# Reading side-chain swaps in a nanobody against an S24/S26 peptidase domain protein

The target is a peptidase S24/S26A/S26B/S26C domain-containing protein from a Gammaproteobacteria bacterium, possibly just one domain of it.

Target sequence: MLRIFKVSGGSMHPTLHAGDWIITTQHRGPRIHDIVVSMLESNFFVVKRVQQIDGDSLVLAGDNPRLNSSYCDNPMPITSWMGTVLASFRYPFKFRFEFSATL

Starting nanobody: QVQLQESGGGLVQAGGSLRLSCAASGNISNIVAMGWYRQAPGKEREFVAGIMLDGVTFYADSVKGRFTISRDNAKNTVYLQMNSLKPEDTAVYYCAVYKIHLTSRGSGSEYWGQGTQVTVSS

Structure prediction before any mutation:
Amino acid sequence: MLRIFKVSGGSMHPTLHAGDWIITTQHRGPRIHDIVVSMLESNFFVVKRVQQIDGDSLVLAGDNPRLNSSYCDNPMPITSWMGTVLASFRYPFKFRFEFSATL
Amino acid sequence: QVQLQESGGGLVQAGGSLRLSCAASGNISNIVAMGWYRQAPGKEREFVAGIMLDGVTFYADSVKGRFTISRDNAKNTVYLQMNSLKPEDTAVYYCAVYKIHLTSRGSGSEYWGQGTQVTVSS
Repeated sequence: MLRIFKVSGGSMHPTLHAGDWIITTQHRGPRIHDIVVSMLESNFFVVKRVQQIDGDSLVLAGDNPRLNSSYCDNPMPITSWMGTVLASFRYPFKFRFEFSATL
Repeated sequence: QVQLQESGGGLVQAGGSLRLSCAASGNISNIVAMGWYRQAPGKEREFVAGIMLDGVTFYADSVKGRFTISRDNAKNTVYLQMNSLKPEDTAVYYCAVYKIHLTSRGSGSEYWGQGTQVTVSS
């Protein structure tokens, strides 16, 4: 299943910028080094990179070396995973997509 | 492949309304965006309205408040309700979709309809 999200904040800079749109896939499970969307609370999502998969837990971190976040370092249950970022784009309907994951 | 069939164009008086339809068929999996573009004679093709997979809509400033895009997922069809039409809206209207290919590297393709003429007379 494909889903679309809008990026906010700078934790994935320079890989993703606030205002970017991302397309996620659930075609396969999460892998180390994927960029994923995970649900923290109802309708509250984060986009981070998978650092480690430990049993049923994901260890996530942002790509931005200037930002520390306690949420990035805390393990999250794998059931929080909403999908892996397959592609991103800045300008809707300009058909300029950047693909970032292999399947 | 994706095939797109537009319908609903025609001749209408200024201030009137038209409803365009675009039905997608063929290999329609993983369509992430559907939209409408238009091209008047001697002008470049321009974006009119679009709807993303998640239902978020976008409009060109020139049509906001007058045009409404909607989608029927069961029929794989997108609609453009055009109200308060002006002579400046006269153009060939094209349906477009963008599809993601879930292959090893991931990629995308855009598909275009043949266009439907909309003519708004004063």

Numbering runs sequentially along each chain, without an antibody scheme. All structures and binding outcomes here come from computation, not experiment.

The nanobody starts on a largely hydrophobic surface. Its CDR1 residues N30, V32 and A33 touch target L2, I23 and F93, respectively, while CDR2 covers target L2, I4, W21, F89, P92 and F93. Framework Y37 hydrogen-bonds to the backbone of target F93. CDR3 lies along target F95, F97 and F99, and its S104 makes a backbone-to-backbone hydrogen bond with target L103.

## I51L/L53Y

This CDR2 pair is predicted to weaken binding. Position 51 only grazes target F93 either way. Y53 keeps leucine's contacts with target L2 and I4 and adds a hydrogen bond to the L2 backbone. However, the pose shifts and binder I100 loses target F99, which may outweigh the new bond.

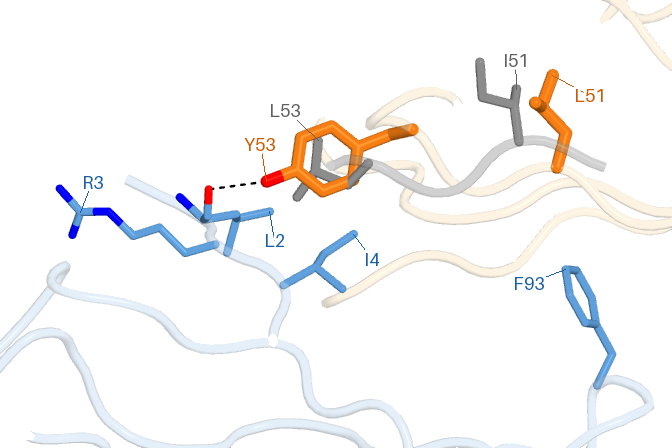
I51L/L53Y near target L2, I4 and F93, with old side chains gray, new ones orange and target residues blue. The close-ups each come from a single predicted structure, whose polar contacts are dashed; the text follows the consensus of the predictions, so the two can differ.

## Y98I/G108M

Predicted binding weakens with these CDR3 swaps. Y98 spans target F95 and F97, whereas the smaller isoleucine reaches only F95. M108 lies against both rings, where glycine merely brushed target F99, but apparently this does not compensate.

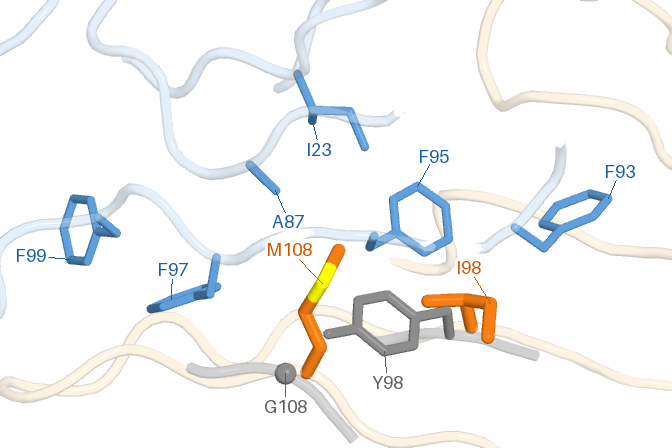
Y98I/G108M with target F95, F97 and F99.

## F58Y/R105L

This mutant is predicted to weaken binding greatly, and it has no reliable pose. In CDR2, F58 sat against target W21, P92 and F93, where an added hydroxyl may be hard to accommodate. CDR3's R105 hardly touched the target, but either swap could be responsible.

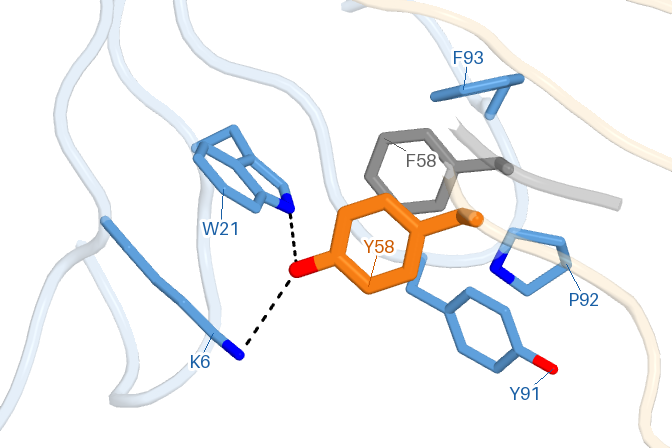
F58Y with target W21, P92 and F93.

## G106E/S107D

Predicted binding falls sharply, and the binder cannot be placed with confidence. Both original CDR3 residues skimmed target F99, and G106 also skimmed target L86. Adjacent carboxylates are plausibly a poor match for that nonpolar patch.

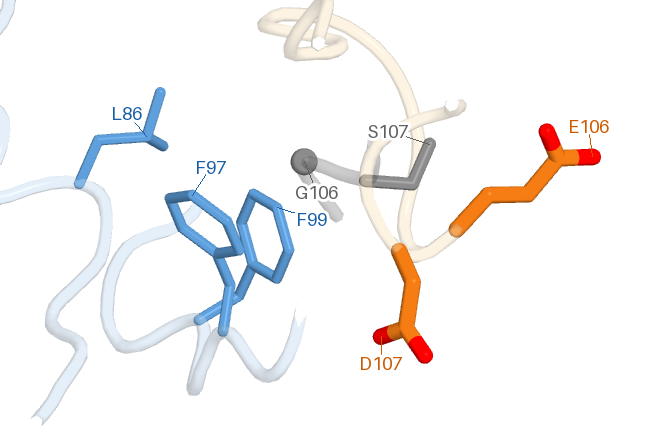
G106E/S107D laid onto the earlier design's pose, near target L86, F97 and F99.

## Y98E/S107Q

These swaps are expected to weaken binding severely and leave the pose uncertain. A charge replaces the ring that lay on target F95 and F97, which could be costly. The longer Q107, near target F99, may contribute too.

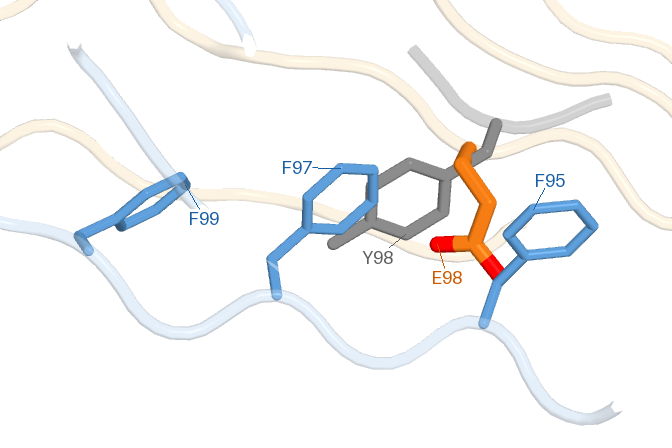
Y98E with target F95, F97 and F99.

## G35F/Y98L

The prediction is much weaker binding, with no dependable pose. G35 in CDR1 sat just within reach of target F93, so a phenylalanine may crowd that ring. Leucine also removes the aromatic partner of target F95 and F97.

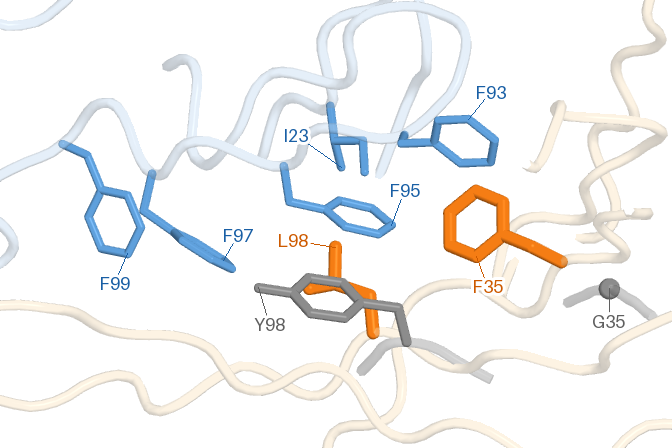
G35F/Y98L among target F93, F95 and F97.

## L102F/G106A

Changing these CDR3 residues is predicted to weaken binding. F102 keeps target L103 and adds H27 and L86, and A106 also settles on target L86. Elsewhere, binder Y37 and E110 stop packing against target F95, and binder I100 leaves target F99. Local gains may come at the expense of the wider fit.

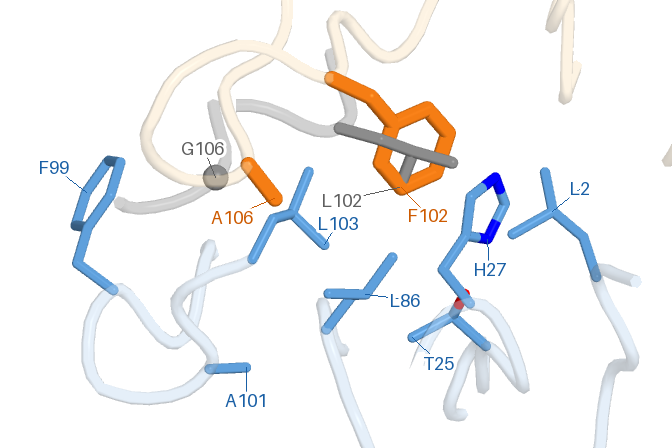
L102F/G106A with target H27, L86 and L103.

## G50K/Y98F

Modelled binding is weaker for this pair. F98 retains tyrosine's contacts with target F95 and F97. In CDR2, K50 hydrogen-bonds to the backbone of target P92, where glycine only grazed target F93. Binder A33 and M52 lose target F93, and binder L53 loses target I4, so the lysine may disturb its neighbors.

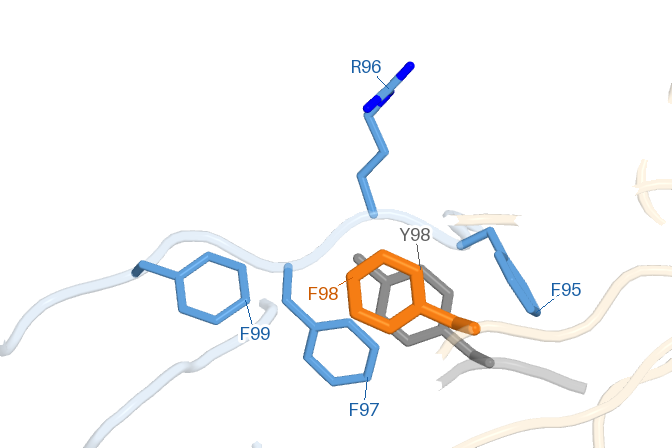
Y98F with target F95 and F97.

## G106P/G108M

This mutant is predicted to strengthen binding and becomes the best design so far. Both glycines made only glancing contact. Now P106 rests on target L86, F99 and L103, while M108 covers target F97 and F99. Binder I100 gains target L86 and binder L102 gains target L2, although binder A33, M52 and F58 lose target F93.

The new side chains probably fill unused hydrophobic space, and proline may stiffen the loop. G108M also appeared in an earlier weakening pair, so the credit belongs to this combination. Both swaps carry forward.

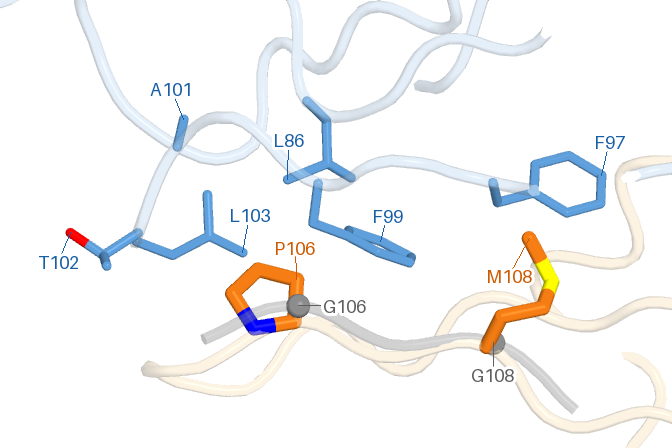
G106P/G108M with target L86, F97, F99 and L103.

## S104P/E110Y

Against the new best design, these CDR3 swaps are predicted to weaken binding. Y110 reaches target F95, where glutamate no longer had a steady contact, and packing on target F93 returns. P104, however, loses the backbone hydrogen bond to target L103. Proline has no amide hydrogen and restricts the backbone, either of which could explain that loss.

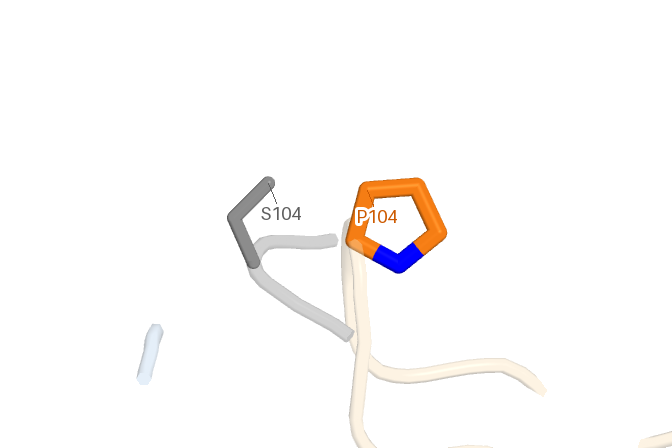
S104P, with the old binder laid onto the new pose and no target residue near enough to draw.

## F58L/M108R

A large loss of binding is predicted, and no convincing pose emerges. Binder F58, at this stage against target W21 and Y91, gives up its ring. Arginine brings a charge to where methionine covered target F97 and F99. Both changes plausibly spoil packing against aromatic residues.

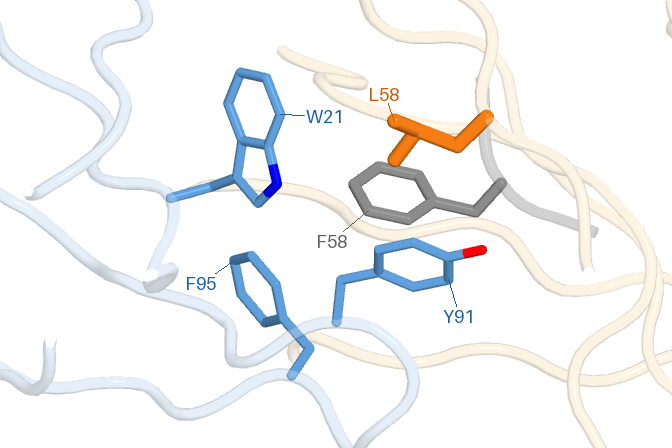
F58L with target W21, Y91 and F95.

## Y98D/S104T

This combination is expected to weaken binding. T104 preserves the backbone bond to target L103. D98 touches target F97 instead of F95, tyrosine's partner in the best design so far. A carboxylate among those rings is a possible cause.

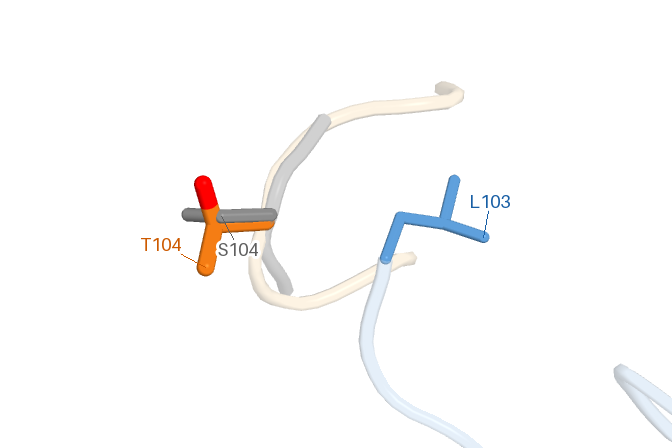
S104T beside target L103.

## N30F/L102Q

Predicted binding is essentially unchanged, and neither swap is kept. F30 touches target L2 just as asparagine did. Q102 stays on target L103 but trades packing against target L2 for a hydrogen bond to target T25. A polar side chain seems tolerable here when it finds a partner.

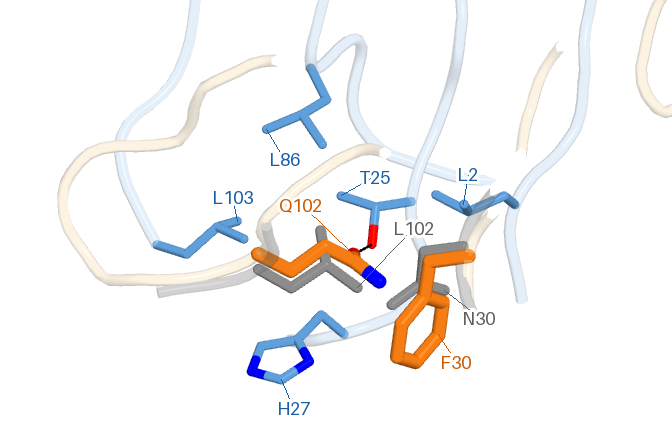
N30F/L102Q with target L2, T25 and L103.

## V56S/Y98Q

Together these swaps are predicted to strengthen binding, and both join the best design so far. In CDR2, S56 only brushes target W21, which valine pressed against. Q98 keeps tyrosine's contact with target F95, and binder A33, M52 and F58 regain target F93.

The smaller side chains may let the binder settle around F93, and glutamine can lie against a ring without bringing a charge. Similar F93 contacts also returned in mutants that did not improve, so they are at most part of the explanation.

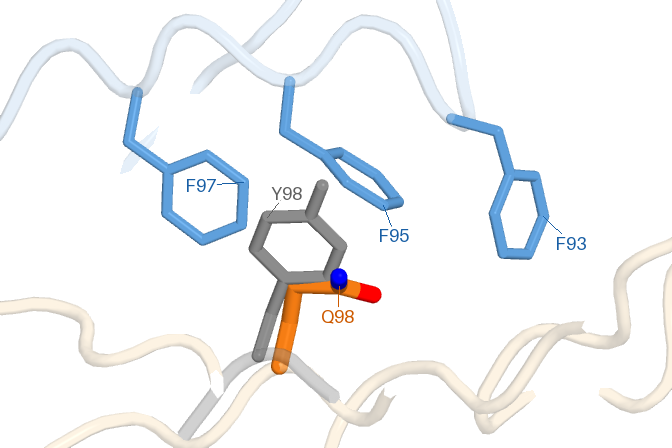
Y98Q with target F93, F95 and F97.

## M52V/S107A

Binding is predicted to weaken relative to the updated design. Binder M52 now touches target I4, W21, F89, P92, F93 and F95, whereas valine reaches only I4 and F95. Position 107 skims target F99 either way, so the shortened side chain at 52 is the likelier cause.

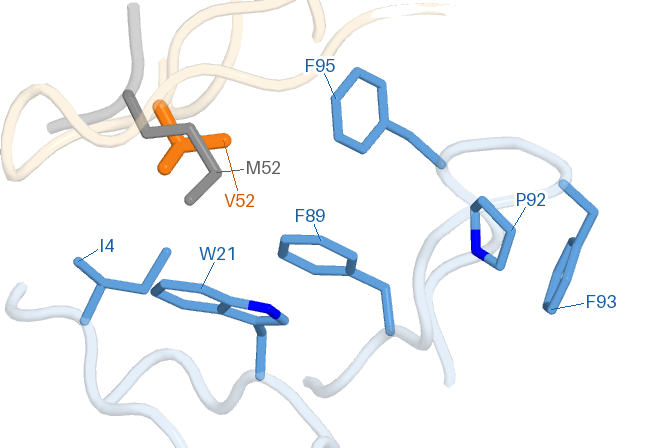
M52V with target I4, W21, F89, P92, F93 and F95.

## M52L/L102H

This mutant is predicted to weaken binding substantially. L52 holds target I4, W21 and F89 but misses P92, F93 and F95. H102 keeps target L2 and trades H27 and L103 for L86, while binder S104 loses its backbone bond. The damage appears to involve both CDR2 and CDR3.

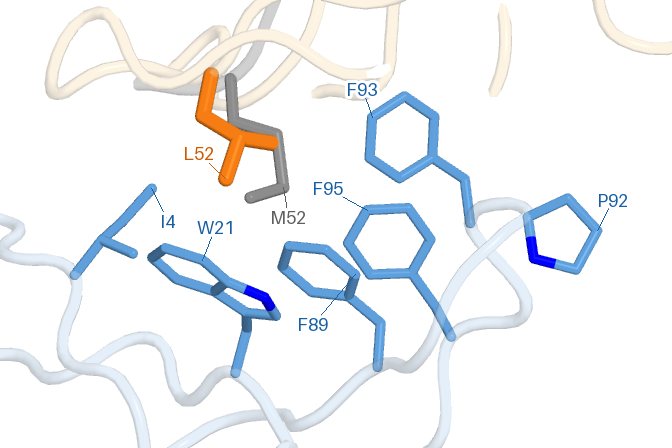
M52L with target I4, W21, F89 and F93.

## V32P/G35I

These CDR1 swaps bring a steep drop in predicted binding. P32 keeps target I23 but loses valine's contact with target F97. I35 presses on target F93, which glycine hardly reached, while the pose shifts and binder A33 loses that ring. As with G35F, crowding is plausible, though proline could also distort the loop.

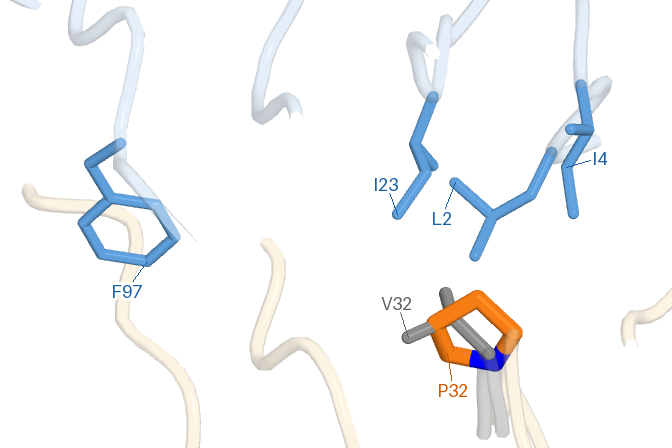
V32P with target I23 and F97.

## M52W/S104L

The expected result is far weaker binding. L104 maintains the backbone bond to target L103. W52 keeps target I4, F89, P92 and F93 and gains F97, but loses W21 and F95. A rigid indole may fit less well than flexible methionine, although the contacts do not fully explain so large a drop.

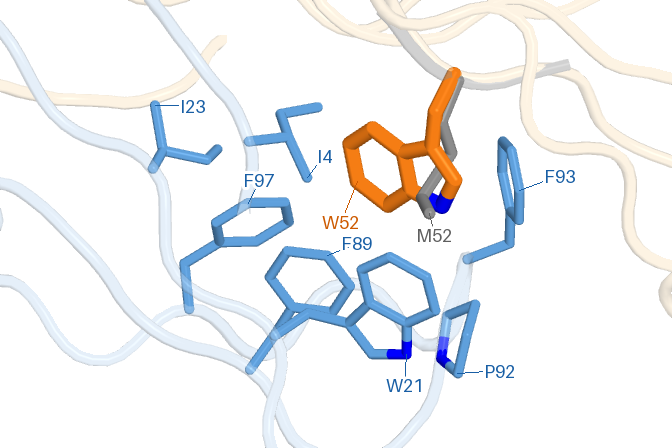
M52W with target I4, W21, F89, F93 and F97.

## The resulting design

The best design overall carries V56S/Y98Q/G106P/G108M. It is predicted to bind far more strongly than the starting nanobody, and its interface is modelled with confidence.

Final sequence: QVQLQESGGGLVQAGGSLRLSCAASGNISNIVAMGWYRQAPGKEREFVAGIMLDGSTFYADSVKGRFTISRDNAKNTVYLQMNSLKPEDTAVYYCAVQKIHLTSRPSMSEYWGQGTQVTVSS

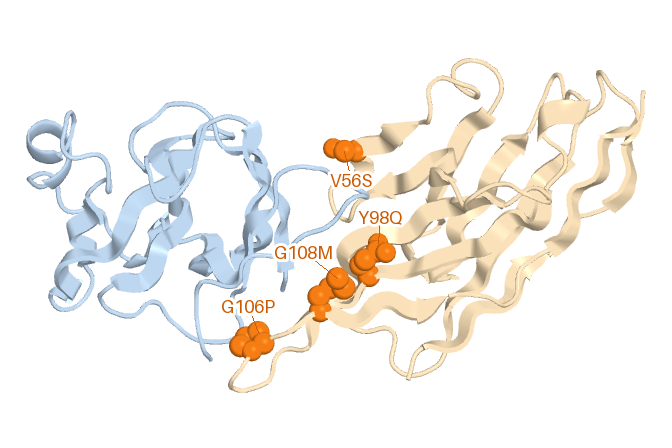
The whole final complex, with the target pale blue, the binder pale orange and the side chains that differ from the start as orange spheres.

## What this target wants from a binder

The predictions favor close, mostly nonpolar packing, though paired swaps make any single-position preference an inference. In CDR2, they favor flexible M52 among target I4, W21, F89, P92, F93 and F95, and aromatic F58 beside target W21, P92 and F93. Binder V32, A33, L53 and I100 extend this coverage across target L2, I4, I23 and the phenylalanines from F93 to F99.

In CDR3, the favored arrangement has P106 against target L86, F99 and L103, M108 on target F97 and F99, and L102 beside target L2, H27 and L103. Position 104 should keep its backbone bond to target L103. Neutral Q98 suits target F95 when paired with a small S56.

The predictions argue against charges at binder positions 98 and 106 to 108, bulk at 35 or 50, proline at 104, and branched or rigid replacements for M52. An extra hydrogen bond or a larger side chain is not favored when it costs packing elsewhere.